# An antibody Fv against a Paracoccus DUF3168 protein

Let me start with the design as it first stood: an antibody Fv, modelled against a helical stretch and neighbouring loops of a DUF3168 domain-containing protein from Paracoccus.

The target: MIPVDAFQTAVRVVLLADPVISQHVAPAHIRVGTLRPAQMPALIIAPTRSEILGRASGGQIVAELRAMMHVWASADDDSNVAQTLGAAAVMALLDAPRGPGFAVDDWERPALVWTEDPGVGGAAHGAIAMRAVIRWKD

The starting Fv: VH: QVQLVQSGAEVKKPGASVKVSCKASGYDFTESQMNWMRQAPGQGLEWMGWIVFFIRKTKYADKFQGRVTFTLDTSISTAYMELSRLRSDDTAVYYCARMDLEDLYISYWGQGTLVTVSS VL: DVVMTQSPLSLPVTLGQPASISCRSSQSLYSSARGEMLHWYLQKPGQSPQLLIYKASNRLSGVPDRFSGSGSGTDFTLKISRVEAEDVGVYYCMQNLHLPYTFGQGTKLEIK

Backbone model:
């Protein structure tokens, strides 16, 4: 079984432990979930795509993971909140997230893109792409 | 029931190092932060820093940066604090204390470890 | 660093009488994400600190209801409605919104 849950937990814990993020986002609003949250500001880890690439030595399996993370801040928030969170999330994930149950062989530095939100109130929305090649022993 | 059990008292000479252990039981490490504090005799409490178990990320108070190292051995659920180049003013009771990252308050403390630095 | 200032530093109280301890911070301890990140601890003689009140006003399960906390921003208060012999010790306020985490100087509560 590809340890997608362990990887997502590692990403979440990196964000929870970040001093800048934790001043602006409640722990419950840093989660795996749907794109547009009801409560903001929030950091939403979208469902992760996974693909087995093959085997490695020692009975290990190698997979590619691709995930998006979404930064949301409402129009009622200070305009700096969205930019502060986006920058902090990218900086917190410059190095690969670590956790039990997997090792990261390759980590692509996250890239942030801001998009328009057509929803009520015109919330700020950022998307952060993440890619990892991981290995684990099943 | 969450428990934090620390290693016993130590007597050290100036210039030496000390390594205090803190064994945890009765909780899940996943989203836990272990904090280290100290209290000099007759004085108040001072925060030294924290380590996040799951990701092994550390933060040290500037005062201790370069002298303190936090480590973990997850196989025995034990956190360690090592303080180097000891001085007489490092004489204190050292505490480990746990914070759940979901709750964001420190609720469980070890019993404390007296470290005495004298020539 | 956020400076936490407690008053009084020494608090002699007659058994059964109320007690009040003030804590002021040099910066706001409020965050819309976390609420009031001010906590109260009691250190009984020879023991580790124990949590009484978290996030300014929330009593930890098992703490007697004679303990209450209030305040916001930079000014906080711990109250004991009727002091009992087991309440003797040093009370600390602590903040963990801003790094480094900091404690007040302590208030020593004694029975007259």
């Amino acid at each position: 079984m590809i340890p997608v849950d362990a990887f997502q937990t590692a990403v979440r814990v990196v964000l929870l432990a970040d001093p800048v993020i934790s001043q602006h986002v409640a722990p419950a609003h840093i989660r795996v979930g749907t794109l547009r949250p009801a409560q903001m500001p929030a950091l939403i880890i979208a469902p992760t795509r996974s693909e087995i690439l093959g085997r490695a030595s020692g009975g290990q399996i190698v997979a590619e993971l691709r995930a998006m993370m979404h930064v949301w801040a409402s129009a009622d928030d200070d305009s700096n909140v969205a930019q502060t969170l986006g920058a902090a999330a990218v900086m917190a994930l410059l190095d690969a997230p670590r956790g039990p149950g997997f090792a990261v062989d390759d980590w692509e530095r996250p890239a942030l893109v801001w998009t328009e939100d057509p929803g009520v109130g015109g919330a700020a929305h950022g998307a952060i792409a993440m890619r990892a090649v991981i290995r684990w022993k099943d | 029931q969450v428990q934090l059990v620390q290693s016993g008292a130590e007597v050290k000479k100036p210039g030496a190092s000390v390594k205090v252990s803190c064994k945890a039981s009765g909780y899940d490490f996943t989203e836990s932060q272990m904090n280290w504090m100290r209290q000099a005799p007759g004085q108040g409490l001072e925060w030294m820093g924290w380590i996040v178990f799951f990701i092994r990320k550390t933060k040290y108070a500037d005062k201790f940066q370069g002298r303190v190292t936090f480590t973990l051995d997850t196989s025995i659920s034990t956190a360690y604090m090592e303080l180097s180049r000891l001085r007489s003013d490092d004489t204190a009771v050292y505490y480990c204390a746990r914070m759940d990252l979901e709750d964001l308050y420190i609720s469980y403390w070890g019993q404390g470890t007296l470290v005495t630095v004298s020539s | 660093d956020v400076v936490m200032t407690q008053s009084p530093l020494s608090l002699p109280v007659t058994l059964g009488q109320p007690a009040s301890i003030s804590c002021r911070s040099s910066q706001s301890l409020y965050s819309s994400a976390r609420g009031e990140m001010l906590h109260w601890y009691l250190q009984k003689p020879g023991q580790s600190p124990q949590l009484l009140i978290y996030k300014a006003s929330n009593r930890l399960s098992g703490v007697p209801d004679r303990f209450s906390g209030s305040g916001s921003g930079t000014d906080f208060t711990l109250k004991i409605s009727r002091v009992e012999a087991e309440d003797v010790g040093v009370y600390y306020c602590m903040q963990n919104l801003h790094l480094p985490y900091t404690f007040g100087q302590g208030t020593k509560l004694e029975i007259k």

Binder residues carry a VH or VL label and are numbered sequentially along each chain, not by an antibody scheme. Unlabelled residues are the target's.

VH lay along a target helix. VH F54 and VH I55, in CDR-H2, covered the patch around V13, while VH E31 and VH E102 each formed a salt bridge with R12. VH L101 rested on L16, and VH L104 on P27. VL met the stretch from P19 to V25 through CDR-L1 and CDR-L3.

Every structure and outcome here was computed, and none was measured by experiment. I'll compare each variant with the best design up to that point, which I'll call the parent.

## The VL loops at target S22 and Q23

The first change was VL R34N, in CDR-L1, where the arginine had leaned against S22. With it in place, predicted binding rose sharply. The asparagine made a hydrogen bond to the backbone of S22. Elsewhere, VH L101 picked up A17 and VH E31 let go of V13. A short amide probably suited this backbone better than a long, flexible, charged side chain. This variant became the parent.

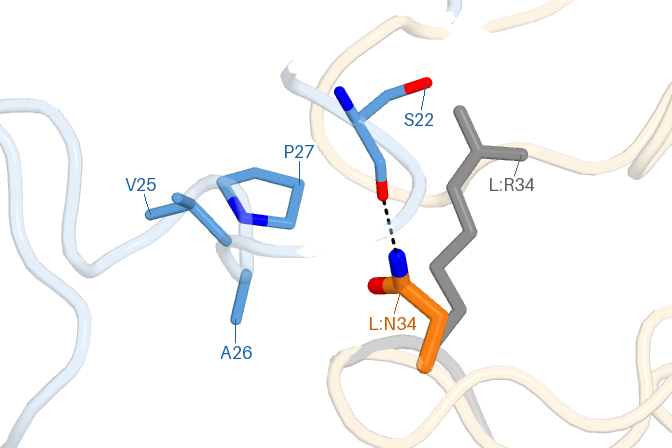
VL R34N beside target S22, V25, A26 and P27, with the old side chain gray, the new one orange and target residues blue. Throughout, dashed lines are the polar contacts of just the one model drawn; the text follows the consensus of the predictions, so the two can differ.

Next came VL L97H, in CDR-L3. The leucine had touched Q23 and hydrogen-bonded to it through its own backbone. My guess from the modelling is that the change left binding about where it was. Histidine kept both contacts, which makes sense, since a backbone bond needs no particular side chain. The parent stayed.

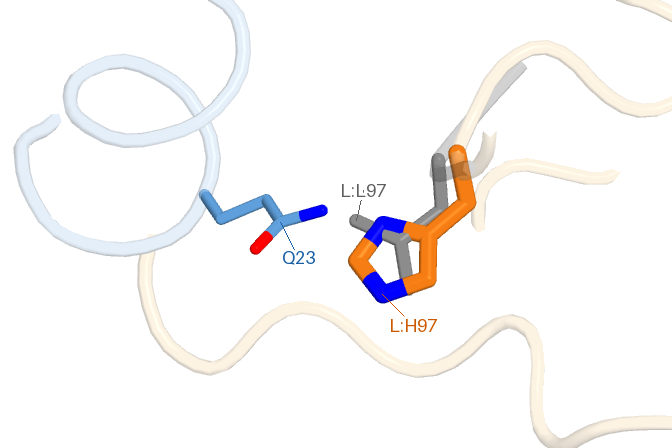
VL L97H beside target Q23.

## CDR-H2 at target V13 and V14

VH I55F put an aromatic ring where isoleucine had nestled against A10, V13 and V14. Here's my read on the prediction: probably a large loss in affinity. The Fv could no longer be placed reliably on the target, so I can only suggest that the ring fitted this spot poorly. The isoleucine stayed.

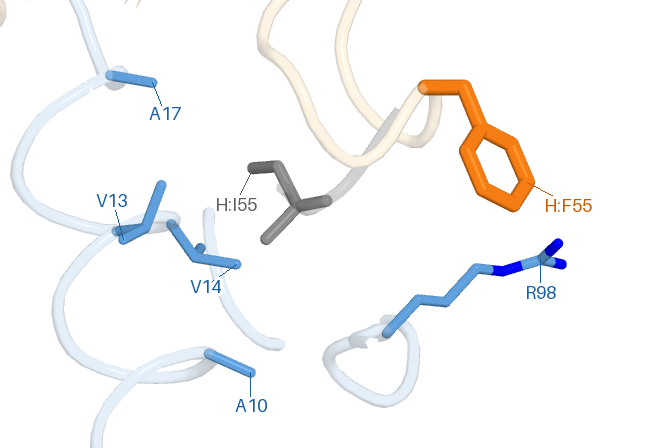
VH I55F, overlaid on the parent's pose, near target A10, V13 and V14.

VH I55L offered the same three target residues an isomer of the original side chain. Predicted binding under this change was severely impaired, again without a dependable pose, and it was dropped. Leucine is about as hydrophobic as isoleucine but branches one carbon farther out, so I infer that shape mattered here.

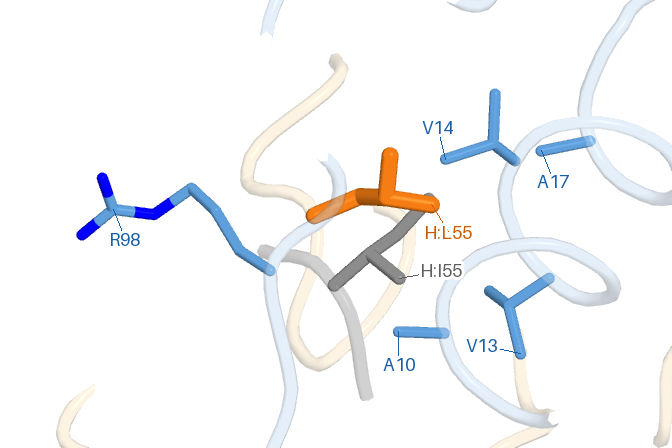
VH I55L near target A10, V13 and V14.

## Around target R12 and across both chains

The next variant combined VH T30I, VH L101K and VH E102Y. The threonine had grazed T9 and V13, the leucine had covered L16 and A17, and the glutamate had paired with R12. Swapping these in gave a much weaker predicted binder, with no settled position, and the parent stood. Putting a charge on a hydrophobic patch and removing a salt bridge could each have hurt.

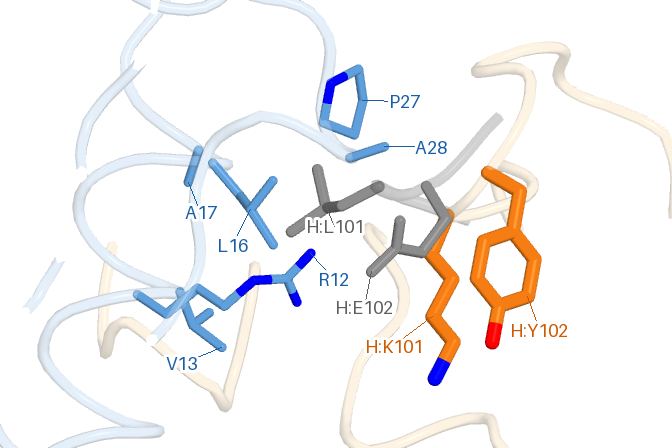
VH E102Y and VH L101K, overlaid on the parent's pose, near target R12, L16 and A17.

Then came VH F54M, VH I55V and VL N34F. The phenylalanine had spanned T9, A10, V13, G99 and P100, the isoleucine had sat on A10, V13 and V14, and the asparagine had bonded to S22. With all three in place, predicted binding fell steeply, and none was kept. The pose was uncertain. Thinner packing on the helix or the loss of the asparagine's amide may have been responsible.

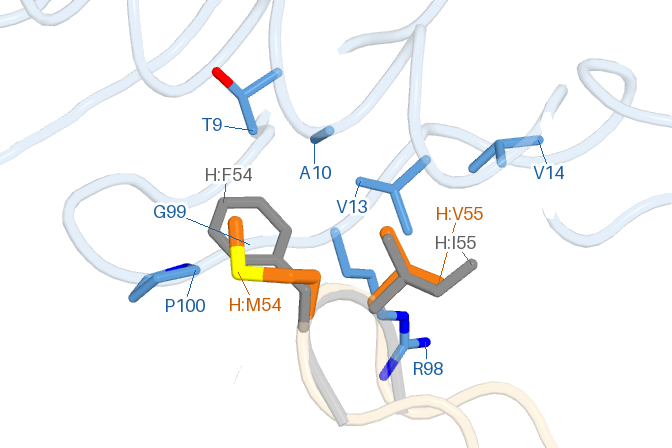
VH F54M and VH I55V, overlaid on the parent's pose, near target A10, V13, V14 and P100.

VH E31L with VH F54T replaced that same ring, along with a CDR-H1 glutamate that had paired with R12 and touched L16. My guess, going by the prediction, is that binding hardly moved. Yet VH L31 only brushed R12, V13 and L16, and VH T54 kept just P100. The contacts don't explain why losing so much cost so little, though one change may have offset the other. The parent remained.

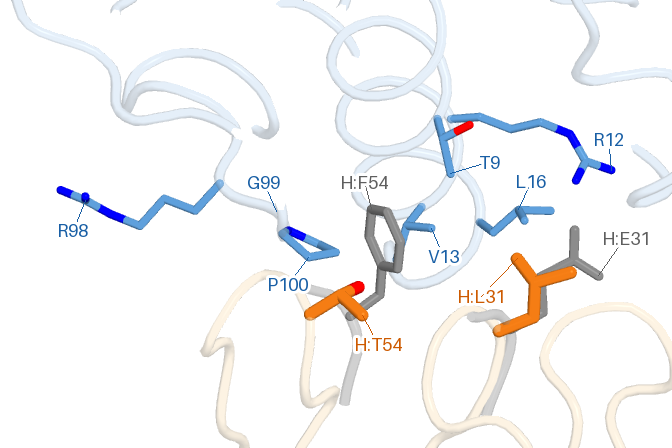
VH F54T and VH E31L near target R12, V13, L16 and P100.

Now consider VH I55R, VL S31T and VL L97F. The isoleucine had lain on the patch around V13, the serine had hydrogen-bonded to the backbone of Q23, and the leucine had also held Q23. My read on this prediction: probably a large drop in affinity. No trustworthy pose emerged, and the set was discarded. I suspect the arginine, a charge at a sensitive hydrophobic site, but the VL changes may have contributed.

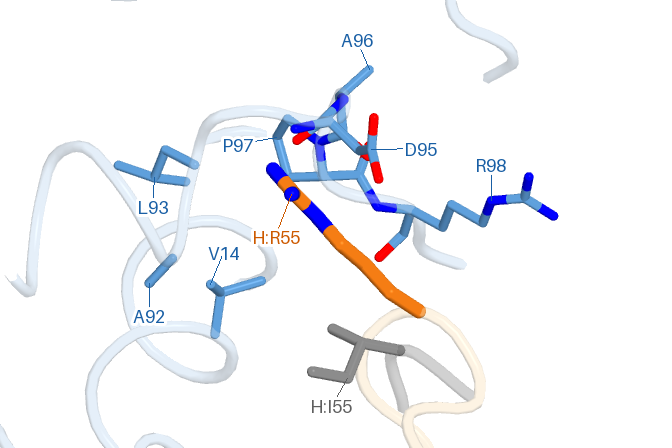
VH I55R, overlaid on the parent's pose, near target V14, D95 and R98.

Another variant carried VH W50V, VH F54Y and VL L97N. The tryptophan had only skimmed A17, the phenylalanine had bridged the helix and the loop at G99 and P100, and the leucine had met Q23. Modelled binding under these changes was badly impaired, and the parent stayed. Without a reliable pose I can't assign blame, although shrinking a tryptophan might have removed support for the binding loops.

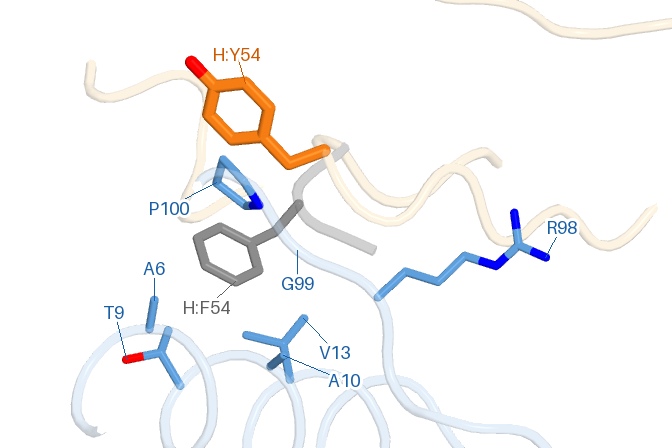
VH F54Y, overlaid on the parent's pose, near target A6, T9, V13 and P100.

VH F54L and VL S31D altered the ring between V13 and P100 and the serine bonded to Q23. Swapping them in left a far weaker binder in the prediction, with no clear placement, so neither was carried forward. Since the ring had been lost once before without net cost, I lean toward the aspartate, which normally cannot donate a side-chain hydrogen bond as serine can. It was never tested alone, though.

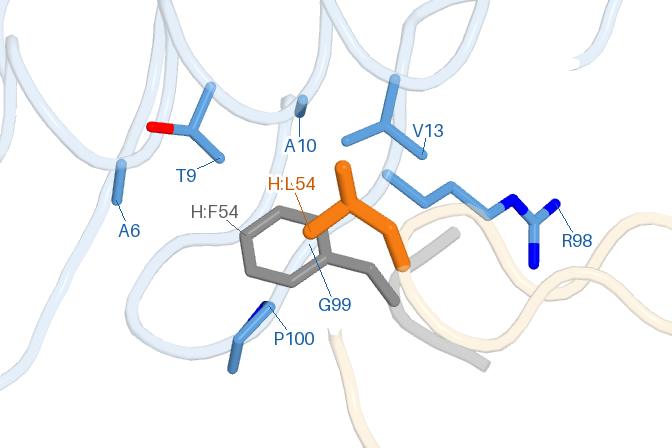
VH F54L, overlaid on the parent's pose, near target T9, A10, V13 and P100.

VH I55Y was a single change to the isoleucine on A10, V13 and V14. With tyrosine in place, computed binding fell a long way, and the parent stood. This time there was a pose to inspect: the tyrosine lay on V14 and A17, and its neighbour VH F54 had lost T9, A10 and V13. The larger side chain seems to have pushed the loop off its seat.

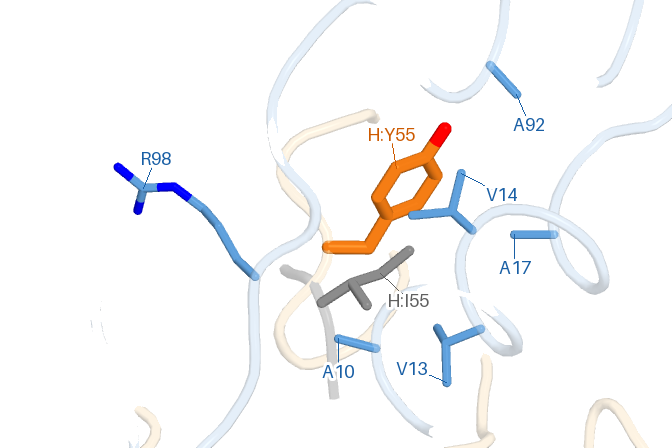
VH I55Y near target A10, V13, V14 and A17.

## The CDR3 loops and their neighbours

VH T30I, VH E102V and VL S32L came together. The threonine had made glancing contact with T9 and V13, as had the serine with Q23, while the CDR-H3 glutamate had paired with R12. My guess from the computation is that they weakened binding greatly. The pose was unreliable, and they were dropped. The salt bridge was the most substantial contact at stake, which makes its removal my main suspect.

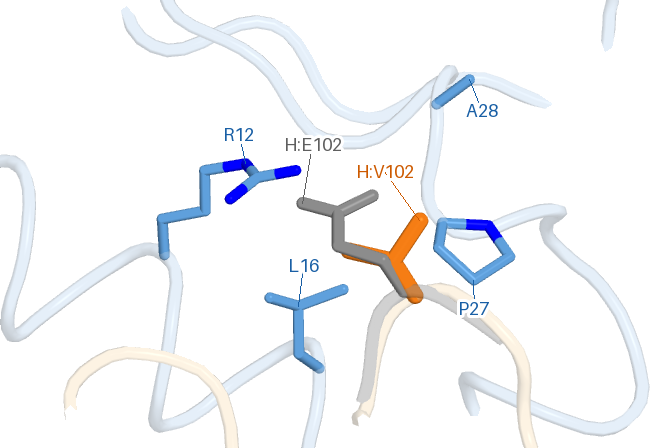
VH E102V near target R12, L16, P27 and A28.

Next were VH E31T, VH L104F and VL L99Y. The glutamate had engaged R12 and L16, the VH leucine had rested on P27, and the VL leucine on P19. Here's my read on what was predicted: probably a gain in affinity.

VH T31 only grazed R12, V13 and L16, VH F104 lay against S22, and VL Y99 stayed on P19. VL A33 also gained contact with Q23, including a hydrogen bond between their backbones. Aromatic rings often stack well on proline, so the tyrosine may have helped, but no single change can take the credit. The salt bridge from VH E31 again looked dispensable. This variant became the parent.

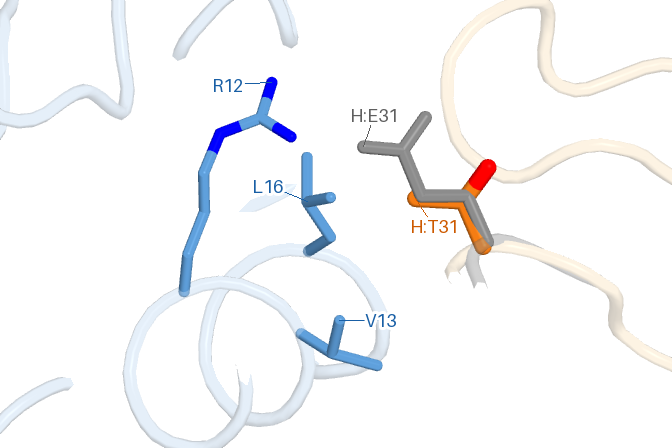
VH E31T near target R12, V13 and L16.

On that parent, VL L97Y replaced the leucine that lay against Q23 and bonded to it through the backbone. Predicted binding under this change was essentially preserved. Tyrosine kept both contacts, although VL A33 lost its new hold on Q23. As with histidine, the backbone seemed to matter more than the side chain. The leucine stayed.

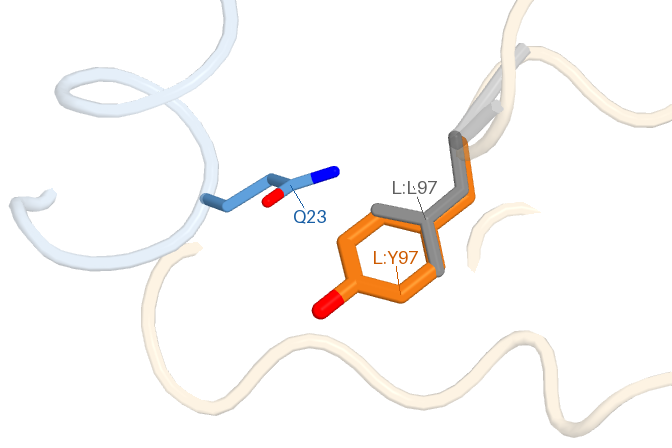
VL L97Y beside target Q23.

Then came VH V52M, VH E102S and VH F104V. The valine had just reached V13 and A17, the glutamate had paired with R12, and the phenylalanine had touched S22. Once they were swapped in, the Fv ended up a much weaker predicted binder, with no dependable pose, and the parent remained. Serine could not replace the charge facing R12, though crowding from methionine or lost packing at VH position 104 could also have counted.

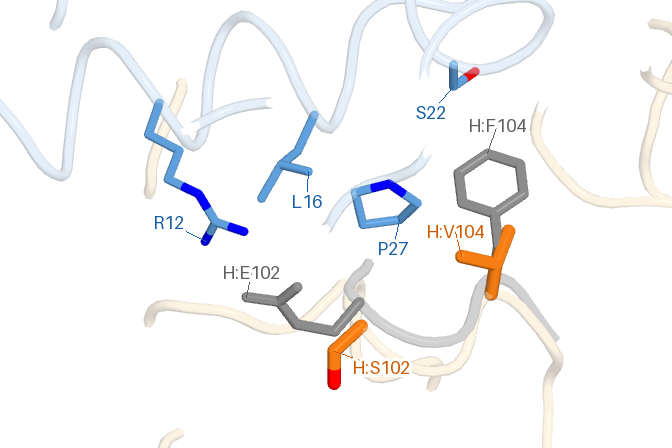
VH F104V and VH E102S, overlaid on the parent's pose, near target R12, L16, S22 and P27.

## CDR-H2 between the target's helix and loop

VH F54Y added a hydroxyl to the ring on T9, A10, V13, G99 and P100. Alongside it, VH F104L returned the residue touching S22 to leucine. With both in place, predicted binding rose.

The tyrosine kept all the ring's contacts and added a hydrogen bond to the backbone of A6. VH L104 went back to P27, while VL A33 stopped packing against Q23. The new bond is an appealing explanation, but I can't separate it from the restored leucine. The earlier loss involving VH F54Y therefore probably reflected the changes that accompanied it. This variant became the parent.

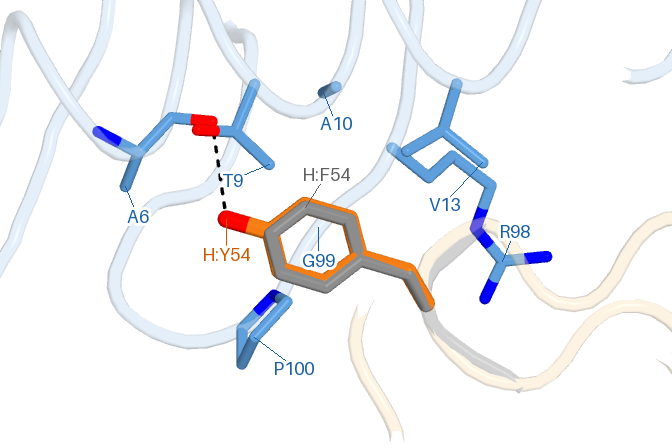
VH F54Y near target A6, T9, A10, V13, G99 and P100.

VH Y54F, VH E102V and VL N34W changed the side chains bonded to A6, R12 and S22, respectively. My guess from the model is that they weakened binding severely. The Fv had no reliable placement, and the parent stayed. None of the replacements kept the original polar group, so the losses may have added up.

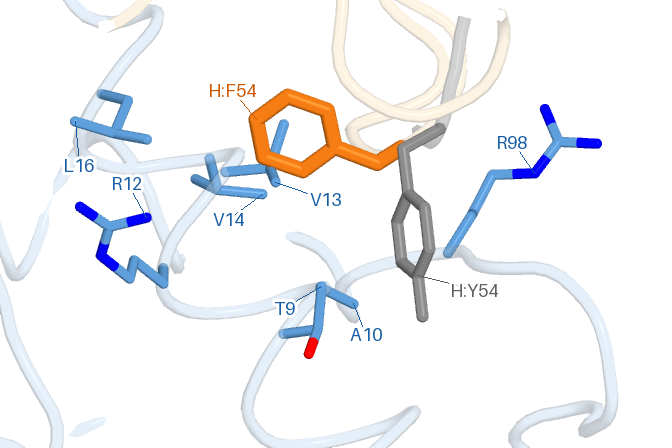
VH Y54F, overlaid on the parent's pose, near target T9, A10, R12 and V13.

## The whole interface

The best design carried VH E31T, VH F54Y, VL R34N and VL L99Y. Its modelled pose was confident, and its predicted binding was far better than the starting design's.

Its sequence: VH: QVQLVQSGAEVKKPGASVKVSCKASGYDFTTSQMNWMRQAPGQGLEWMGWIVFYIRKTKYADKFQGRVTFTLDTSISTAYMELSRLRSDDTAVYYCARMDLEDLYISYWGQGTLVTVSS VL: DVVMTQSPLSLPVTLGQPASISCRSSQSLYSSANGEMLHWYLQKPGQSPQLLIYKASNRLSGVPDRFSGSGSGTDFTLKISRVEAEDVGVYYCMQNLHYPYTFGQGTKLEIK

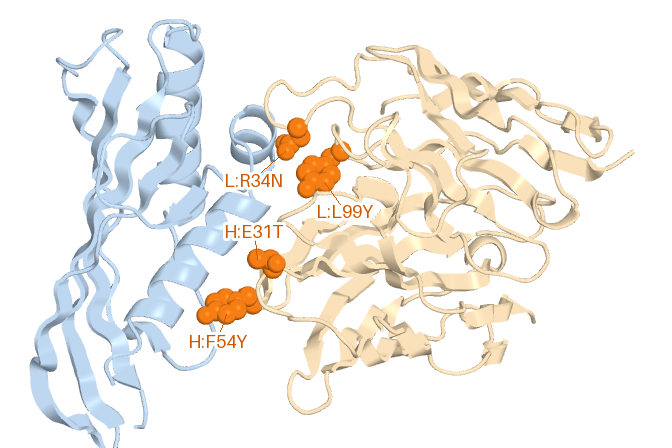
The whole final complex, with the target pale blue, the binder pale orange and side chains that differ from the start as orange spheres.

So what did this target want? Along the helix, the predictions favored closely fitted hydrophobic side chains, above all VH I55 on A10, V13 and V14. Around it, the favored design had VH Y54 reaching the backbone of A6, VH L101 on L16 and A17, and VH L104 on P27. An acid facing R12 seemed valuable at VH position 102, although that glutamate was only ever replaced alongside other changes. VH position 31 could do without one.

On the VL side, the predictions favored small polar side chains that bond to the target's backbone: most clearly VL N34 at S22, and more tentatively VL S31 at Q23. The small VL A33 lay on H24 and V25, and the aromatic VL Y99 on P19. VL position 97 bonded through its own backbone and accepted leucine, histidine or tyrosine.

The predictions argued most directly against an aromatic ring, or even leucine, at VH position 55. With less certainty, because those changes came in groups, they also argued against removing the charge of VH E102, putting a charge on the L16 and A17 patch, or trading VL N34 for a bulky aromatic.